Side-chain changes in a minibinder against a Diaporthe integral membrane protein

The site on this integral membrane protein from Diaporthe posed a mixed chemical problem. Its helices presented glycines and alanines, which offer little to grip, among greasy leucines and isoleucines and a few charged side chains. An 83-residue minibinder had to cover the nonpolar surface while accommodating those charges. All structures and binding outcomes described here came from computation, and none was measured.

Target sequence: MSSASPKPVKITTFPLRNQPGRIAGYTIGAALMLLISRRGFIAPGSIIYNTLIKTPEAAQTAAKIQDWAFLFVVGAHSIEVPLFAVTKLKKHGVPFFSVLWWKWAVACFVGGLAAWKHFALTVAAAEGKRA

Starting binder sequence: SELRERKKETVKEAKKEIKNHTKGSIAITTIIVSHVVKTGDISPLVLLLSALIGIILITIHFFDFSYLKDAEEFLEEVEEAEQ

Co-folded model of the target and the binder:
């Protein structure tokens, strides 16, 4: 009589090779986070200002849009990283502060919930091989 | 087997996520287009917000399709092993 689940598999990799959708998603996500984190990208003289904003009135509104985007995107991802580390990385044996840990933590900061799903599929693949 | 059913459920979830995000993309696009058609407003604000939202939606779809691709590959591997 045993209804216990097997022990959690240990995750020893951060697989990204030959995954163009994930590479694109993480790359675009990182670029977006940089874009919303620096006022200079929408300041006079920048490409965005010169082509889309053009006036001081519009620049004031654009700055508020950038601040809101920063708060919700960067803020949410910053909360998700410690939750991911404590609940998923620790459970599956990723040593704290290791190179592997940082790869997954940075991926989570950049990709948010997408990195949680990426990790879950990595776990699922490892479970399949344990049979 | 339990493993095969779990992988089938993962594929079903991935497809449901894509369907929901696609519906959201269509709804948001419709709202933007309707605003422009009704008011003629193609101001810098409308253009900037549209670009930001578009980038976010595109990024979400890249991750969604990668997740679906992985889920389908895992199910295919399990089904072949169980034949």
């Amino acid at each position: 009589m045993s209804s216990a689940s097997p022990k959690p598999v240990k995750i020893t990799t951060f697989p990204l090779r030959n995954q163009p959708g994930r590479i694109a998603g993480y790359t675009i996500g990182a670029a977006l986070m940089l874009l919303i984190s620096r006022r200079g990208f929408i300041a006079p003289g920048s490409i965005i200002y010169n082509t889309l904003i053009k006036t001081p009135e519009a620049a004031q509104t654009a700055a508020k849009i950038q601040d809101w985007a920063f708060l919700f995107v960067v803020g949410a991802h910053s909360i998700e990283v410690p939750l991911f580390a404590v609940t998923k990385l620790k459970k599956h044996g990723v040593p704290f502060f290791s190179v592997l840990w940082w790869k997954w933590a940075v991926a989570c900061f950049v990709g948010g919930l997408a990195a949680w799903k990426h990790f879950a599929l990595t776990v699922a693949a490892a479970e399949g091989k344990r049979a | 087997s339990e493993l095969r059913e779990r992988k089938k459920e993962t594929v079903k979830e991935a497809k449901k996520e894509i369907k929901n995000h696609t519906k959201g993309s269509i709804a948001i696009t419709t709202i933007i287009v309707s605003h422009v058609v009704k008011t003629g407003d193609i101001s810098p604000l409308v253009l900037l917000l549209s670009a930001l939202i578009g980038i976010i939606l595109i990024t979400i779809h890249f991750f969604d399709f990668s997740y679906l691709k992985d889920a389908e590959e895992f199910l295919e591997e399990v089904e072949e092993a169980e034949q």

The binder's second helix supplied most of the starting interface, running from P44 against target A58 to F74 against target L121 and A125. Salt bridges joined binder D70 to target R22 and, from the first helix, binder E17 to target K117. Each trial changed the best binder so far, called the baseline, and was compared with it.

Trial 1 changed Y to S at position 67 and K to R at position 69, and predicted binding was essentially unchanged. The tyrosine had rested against target K117 and L121, whereas serine only grazed them and R22. The arginine formed a hydrogen bond to the backbone of target N18, and binder S66 gained one to that of target G21. These bonds may have offset the lost packing, which included binder D70's contact with target L121. The baseline stayed.

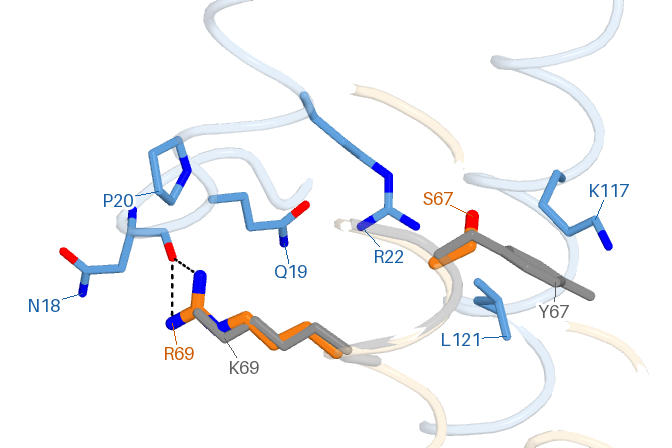
Y to S at position 67 and K to R at position 69, with old side chains gray, new ones orange, and target residues including N18, R22, K117 and L121 blue. Here and below, any dashes link polar atoms that lie close in one sampled model; only those that persist from model to model count as bonds in the text.

Trial 2 paired L to K at position 47 with Y to H at position 67 and was strongly disfavored by the calculation. The variant could not be placed reliably on the target. The leucine had touched target L52, a poor neighbor for a charged lysine, although the smaller ring near target K117 and L121 may also have mattered.

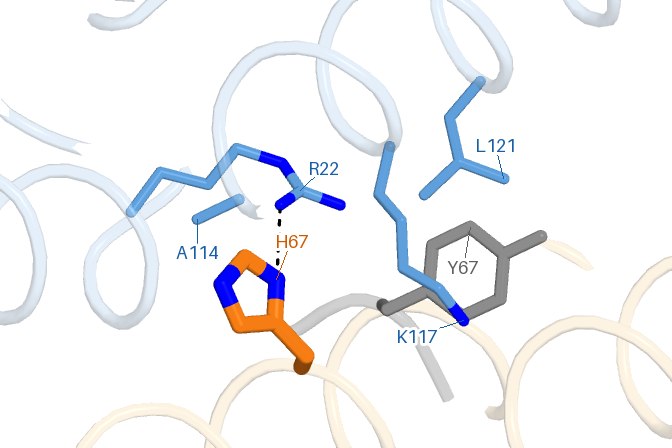
Y to H at position 67, beside target R22, A114, K117 and L121.

In trial 3, P to M at position 44 and L to I at position 48 reduced predicted binding. The proline had met target A58, and the leucine target L52 and A62. Both replacements were nonpolar, but no dependable model of the complex emerged to show how they fitted.

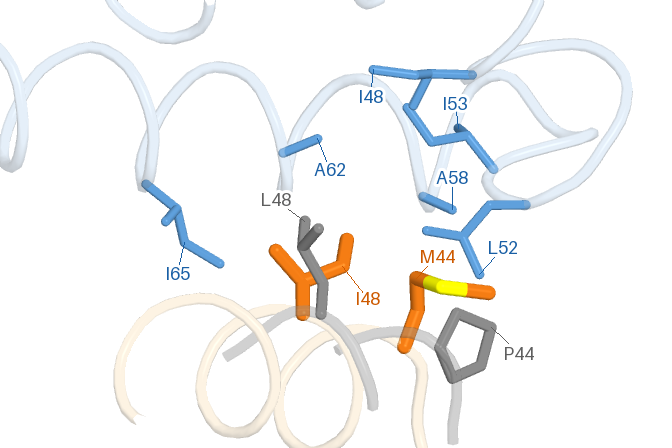
P to M at position 44 and L to I at position 48, near target L52, A58, A62 and I65.

Trial 4 made a single change, P to L at position 44, which was predicted to destabilize the complex. The binding geometry was again uncertain. Both larger residues tried here accompanied losses, suggesting that proline's compact ring or constrained backbone suited the approach to target A58.

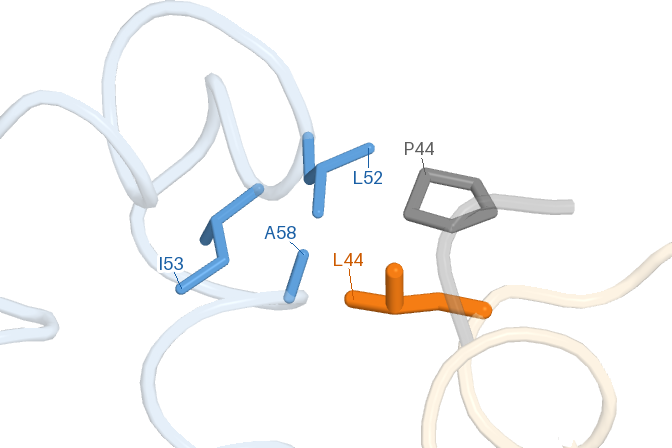
P to L at position 44, with target L52, I53 and A58.

Trial 5 changed F to L at position 74, and the variant was predicted to bind much more tightly. Late in the second helix, phenylalanine had lain against target L121 and A125, while leucine settled against A124 and A125. Binder F63 also gained contact with target G111. The smaller branched side chain probably fitted the two alanines better than a rigid ring could. This variant became the baseline.

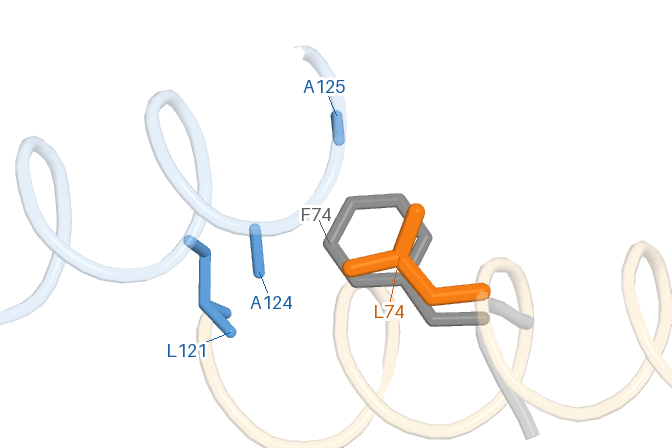
F to L at position 74, beside target L121, A124 and A125.

Trial 6, with F to L at position 63 and Y to E at position 67, was far inferior by the score. Its placement was unreliable. In the baseline, binder F63 had spanned target R22, G25, Y26, G111 and A114. A broad ring plausibly covered the space left by those glycines and the alanine better than leucine, though the glutamate's share in the loss was unresolved.

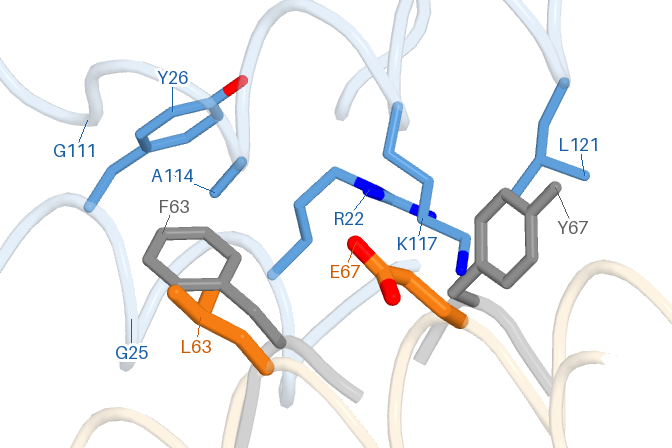
F to L at position 63 and Y to E at position 67, among target R22, G25, Y26, A114, K117 and L121.

In trial 7, E to I at position 17 and L to S at position 74 sharply reduced predicted binding. The salt bridge to target K117 gave way to a glancing contact, and serine kept none of leucine's hold on target A124 and A125. A short polar side chain seemed ill suited to that patch, but either change could have contributed.

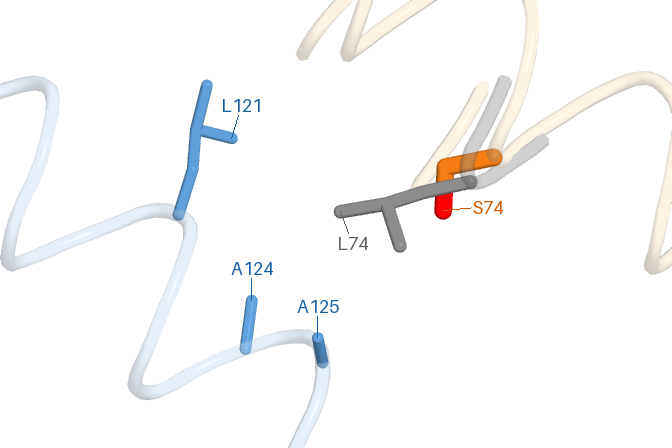
L to S at position 74, with target L121, A124 and A125.

Trial 8 combined E to I at position 17 with H to L at position 21, and the calculation heavily disfavored it. Isoleucine again only brushed target K117, and neither residue at binder position 21 engaged the target steadily. On the second helix, binder P44 lost target A58, and binder L45 and L49 lost target I65. The changes may have shifted the helices, but the local contacts did not explain how.

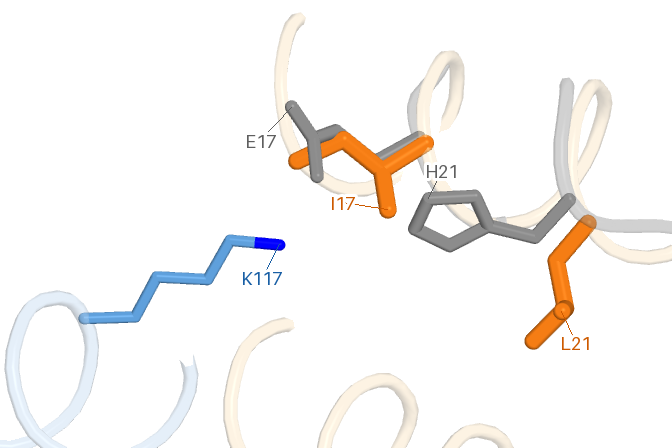
E to I at position 17 and H to L at position 21, with target K117.

Trial 9 changed E to L at position 17 and F to V at position 62, leaving predicted binding about level. Leucine traded the salt bridge for packing against target K117. Valine kept the ring's contact with target G21 but lost A24 and I28, and binder F63 lost target R22. The salt bridge thus appeared dispensable, at least when another side chain lay along the lysine. Neither change was kept.

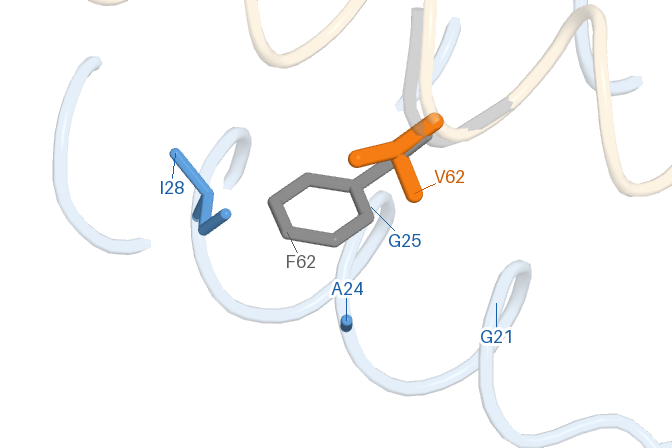
F to V at position 62, near target G21, A24, G25 and I28.

In trial 10, S to K at position 66 and Y to M at position 67 were predicted to destabilize the complex greatly. No trustworthy arrangement was found. The serine had sat against target R22 and hydrogen-bonded to its backbone, where a long lysine might not fit. Methionine also replaced the ring beside target K117 and L121, so the cause was not isolated.

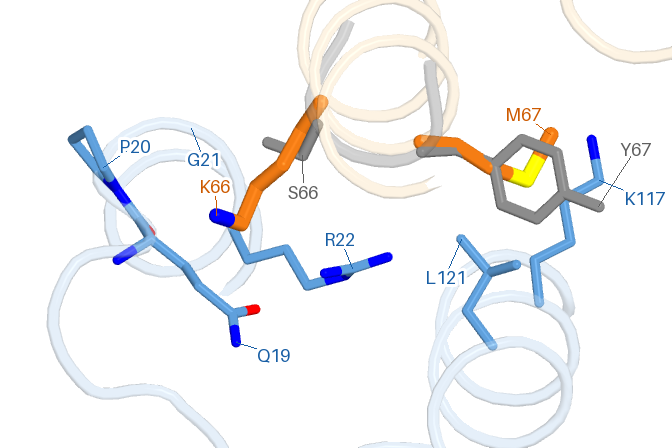
S to K at position 66 and Y to M at position 67, overlaid on the baseline's pose near target G21, R22, K117 and L121.

Trial 11 changed R to V at position 6 and L to V at position 48 and roughly tied with the baseline, which was retained. Binder position 6 had no steady target partner before or after. At position 48, valine kept target I65 but no longer reached L52 or A62, suggesting some tolerance for a shorter nonpolar side chain.

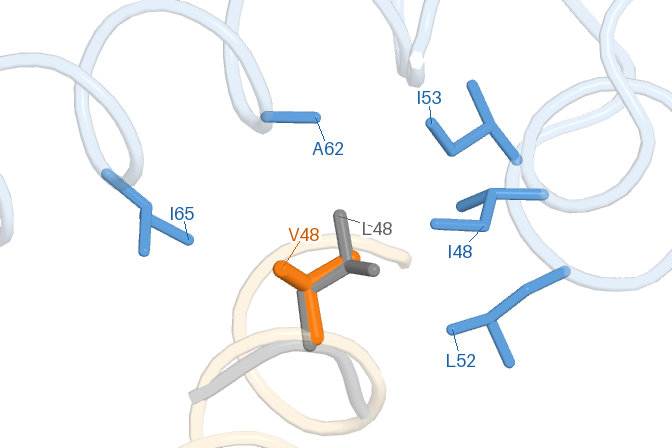
L to V at position 48, among target I48, L52, I53, A62 and I65.

With E to V at position 17 and F to N at position 63, the trial 12 variant was predicted to bind far more weakly. Its position on the target was uncertain. Valine could not form the salt bridge to target K117, and small, polar asparagine was probably a poor substitute for the ring between target G25, Y26 and A114.

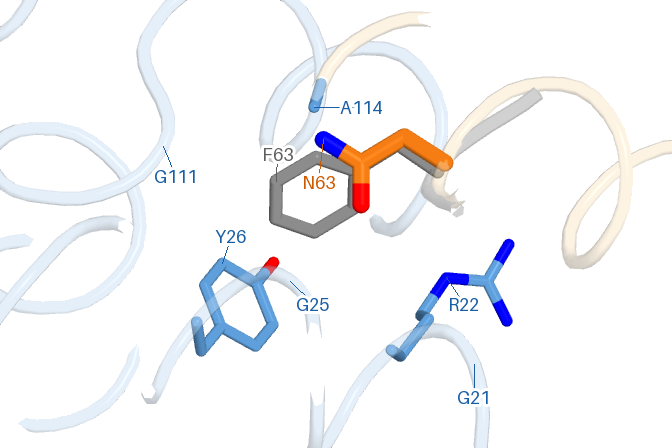
F to N at position 63, overlaid on the baseline's pose among target R22, G25, Y26, G111 and A114.

Trial 13 changed L to V at position 45 and D to E at position 70, and predicted binding improved. Valine held target T61 but gave up I65, while glutamate preserved the salt bridge to target R22 and the contact with L121. Binder I55 newly met target L32. A small adjustment along the helix may have helped, but the contacts singled out neither change. Both entered the baseline.

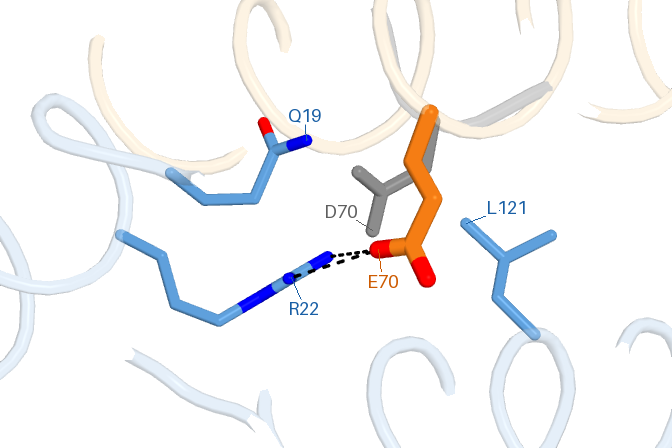
D to E at position 70, beside target Q19, R22 and L121.

Trial 15's predecessor, trial 14, changed F to Y at position 62 and F to I at position 63 and was strongly disfavored by the calculation. The complex could not be modelled with confidence. Tyrosine added a hydroxyl to a ring that had faced nonpolar target G21, A24 and I28, while isoleucine removed the ring that had reached target Y26 and A114. Either could have spoiled the fit.

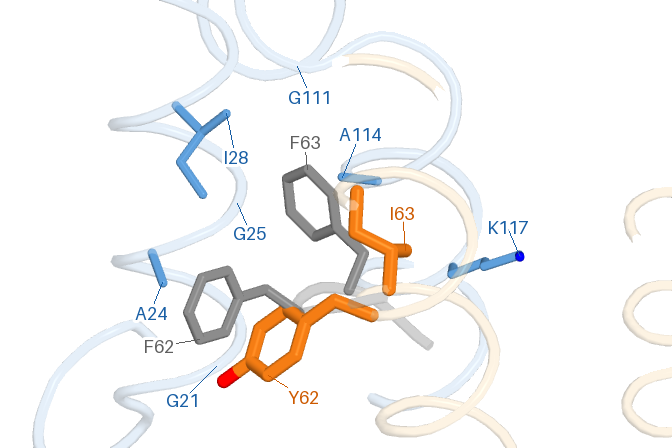
F to Y at position 62 and F to I at position 63, near target G21, A24, G25, I28, G111 and A114.

Trial 15, with K to L at position 7 and E to D at position 70, was superior by the score. The lysine's hydrogen bond to the backbone of target A124 disappeared, and leucine only skimmed target L121 and A124. However, binder L3 now met target A124, and binder A71 met target L121. Aspartate kept glutamate's interactions and added packing against target R22. Closer seating of both helices was a possible explanation, and the pair was carried forward.

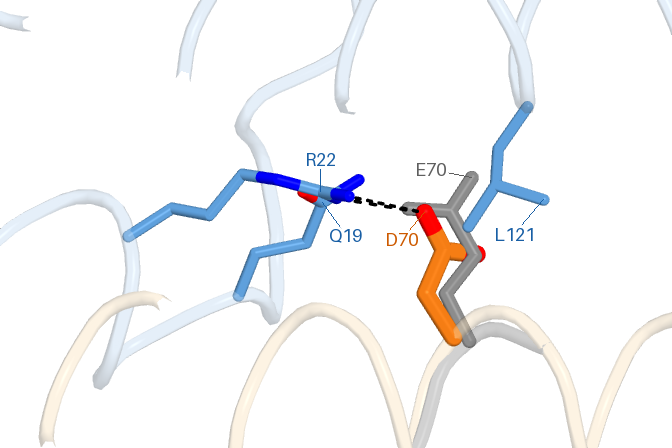
E to D at position 70, with target Q19, R22 and L121.

In trial 16, F to V at position 63 and Y to D at position 67 greatly reduced predicted binding. Of the phenylalanine's target partners, valine retained only A114. The new aspartate stayed against target K117 and L121 and formed a salt bridge with R22, and binder T59 gained target I28. Meanwhile, binder S66 and D70 lost packing against target R22, and D70 also left target L121. The added charge pair apparently could not make up for the lost packing.

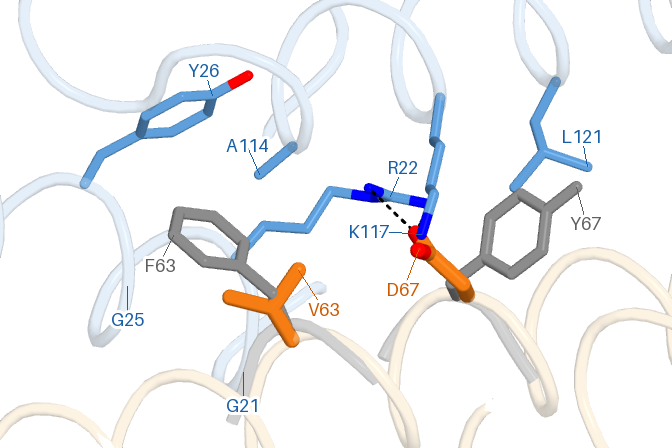
F to V at position 63 and Y to D at position 67, among target R22, G25, Y26, A114, K117 and L121.

Trial 17 changed L to I at position 48, with no appreciable effect on predicted binding. Isoleucine kept target A62 and I65 and exchanged L52 for I53, one nonpolar neighbor for another. Together with trial 4, this pointed to the proline replacement as the likely problem in trial 3. The baseline stood.

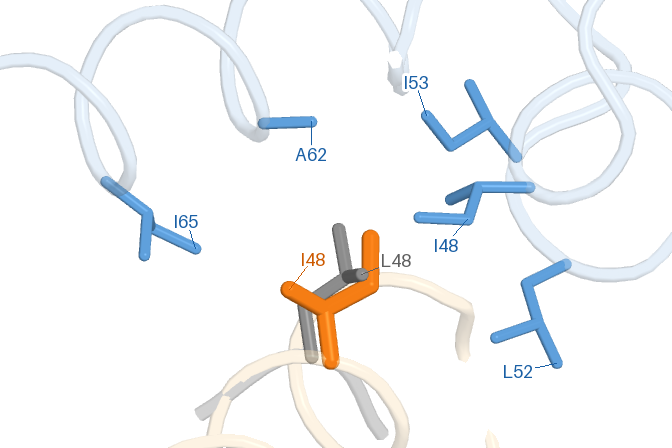
L to I at position 48, beside target I48, L52, I53, A62 and I65.

The best design overall came from trial 15. It was far superior to the start by the score, and its interface was predicted with confidence. It carried K to L at position 7, L to V at position 45 and F to L at position 74, with position 70 back at aspartate.

Final binder sequence: SELRERLKETVKEAKKEIKNHTKGSIAITTIIVSHVVKTGDISPVVLLLSALIGIILITIHFFDFSYLKDAEELLEEVEEAEQ

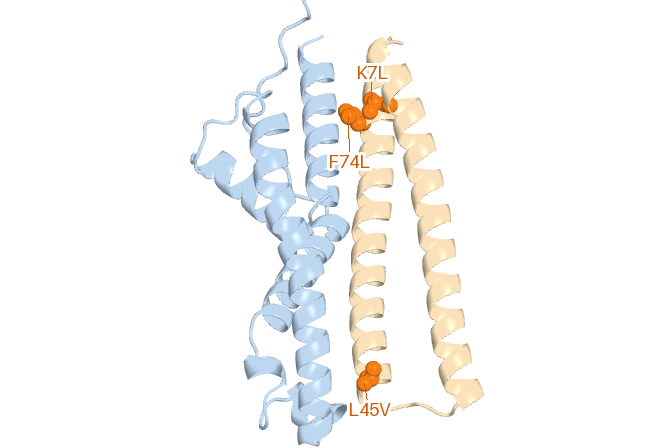
The final complex, with the target pale blue, the binder pale orange and the side chains that differ from the start as orange spheres.

The predictions favored a long, mostly nonpolar helical face with side chains sized to each patch. The clearest preference was for leucine at binder position 74, against target A124 and A125. They also favored phenylalanine at position 63, across the patch around target G25 and A114, where every replacement accompanied a large loss, though always alongside another change. The best design kept proline at position 44 by target A58, a small serine at 66 against the backbone of target R22, and an acidic residue at 70 paired with that arginine.

Binder position 48 accepted leucine, isoleucine or valine, and positions 17, 62 and 67 each tolerated a replacement in one pairing. The predictions argued against larger residues at 44 and against combinations that put lysine at 47 or 66, isoleucine at 17 or serine at 74, or that removed the ring at 63.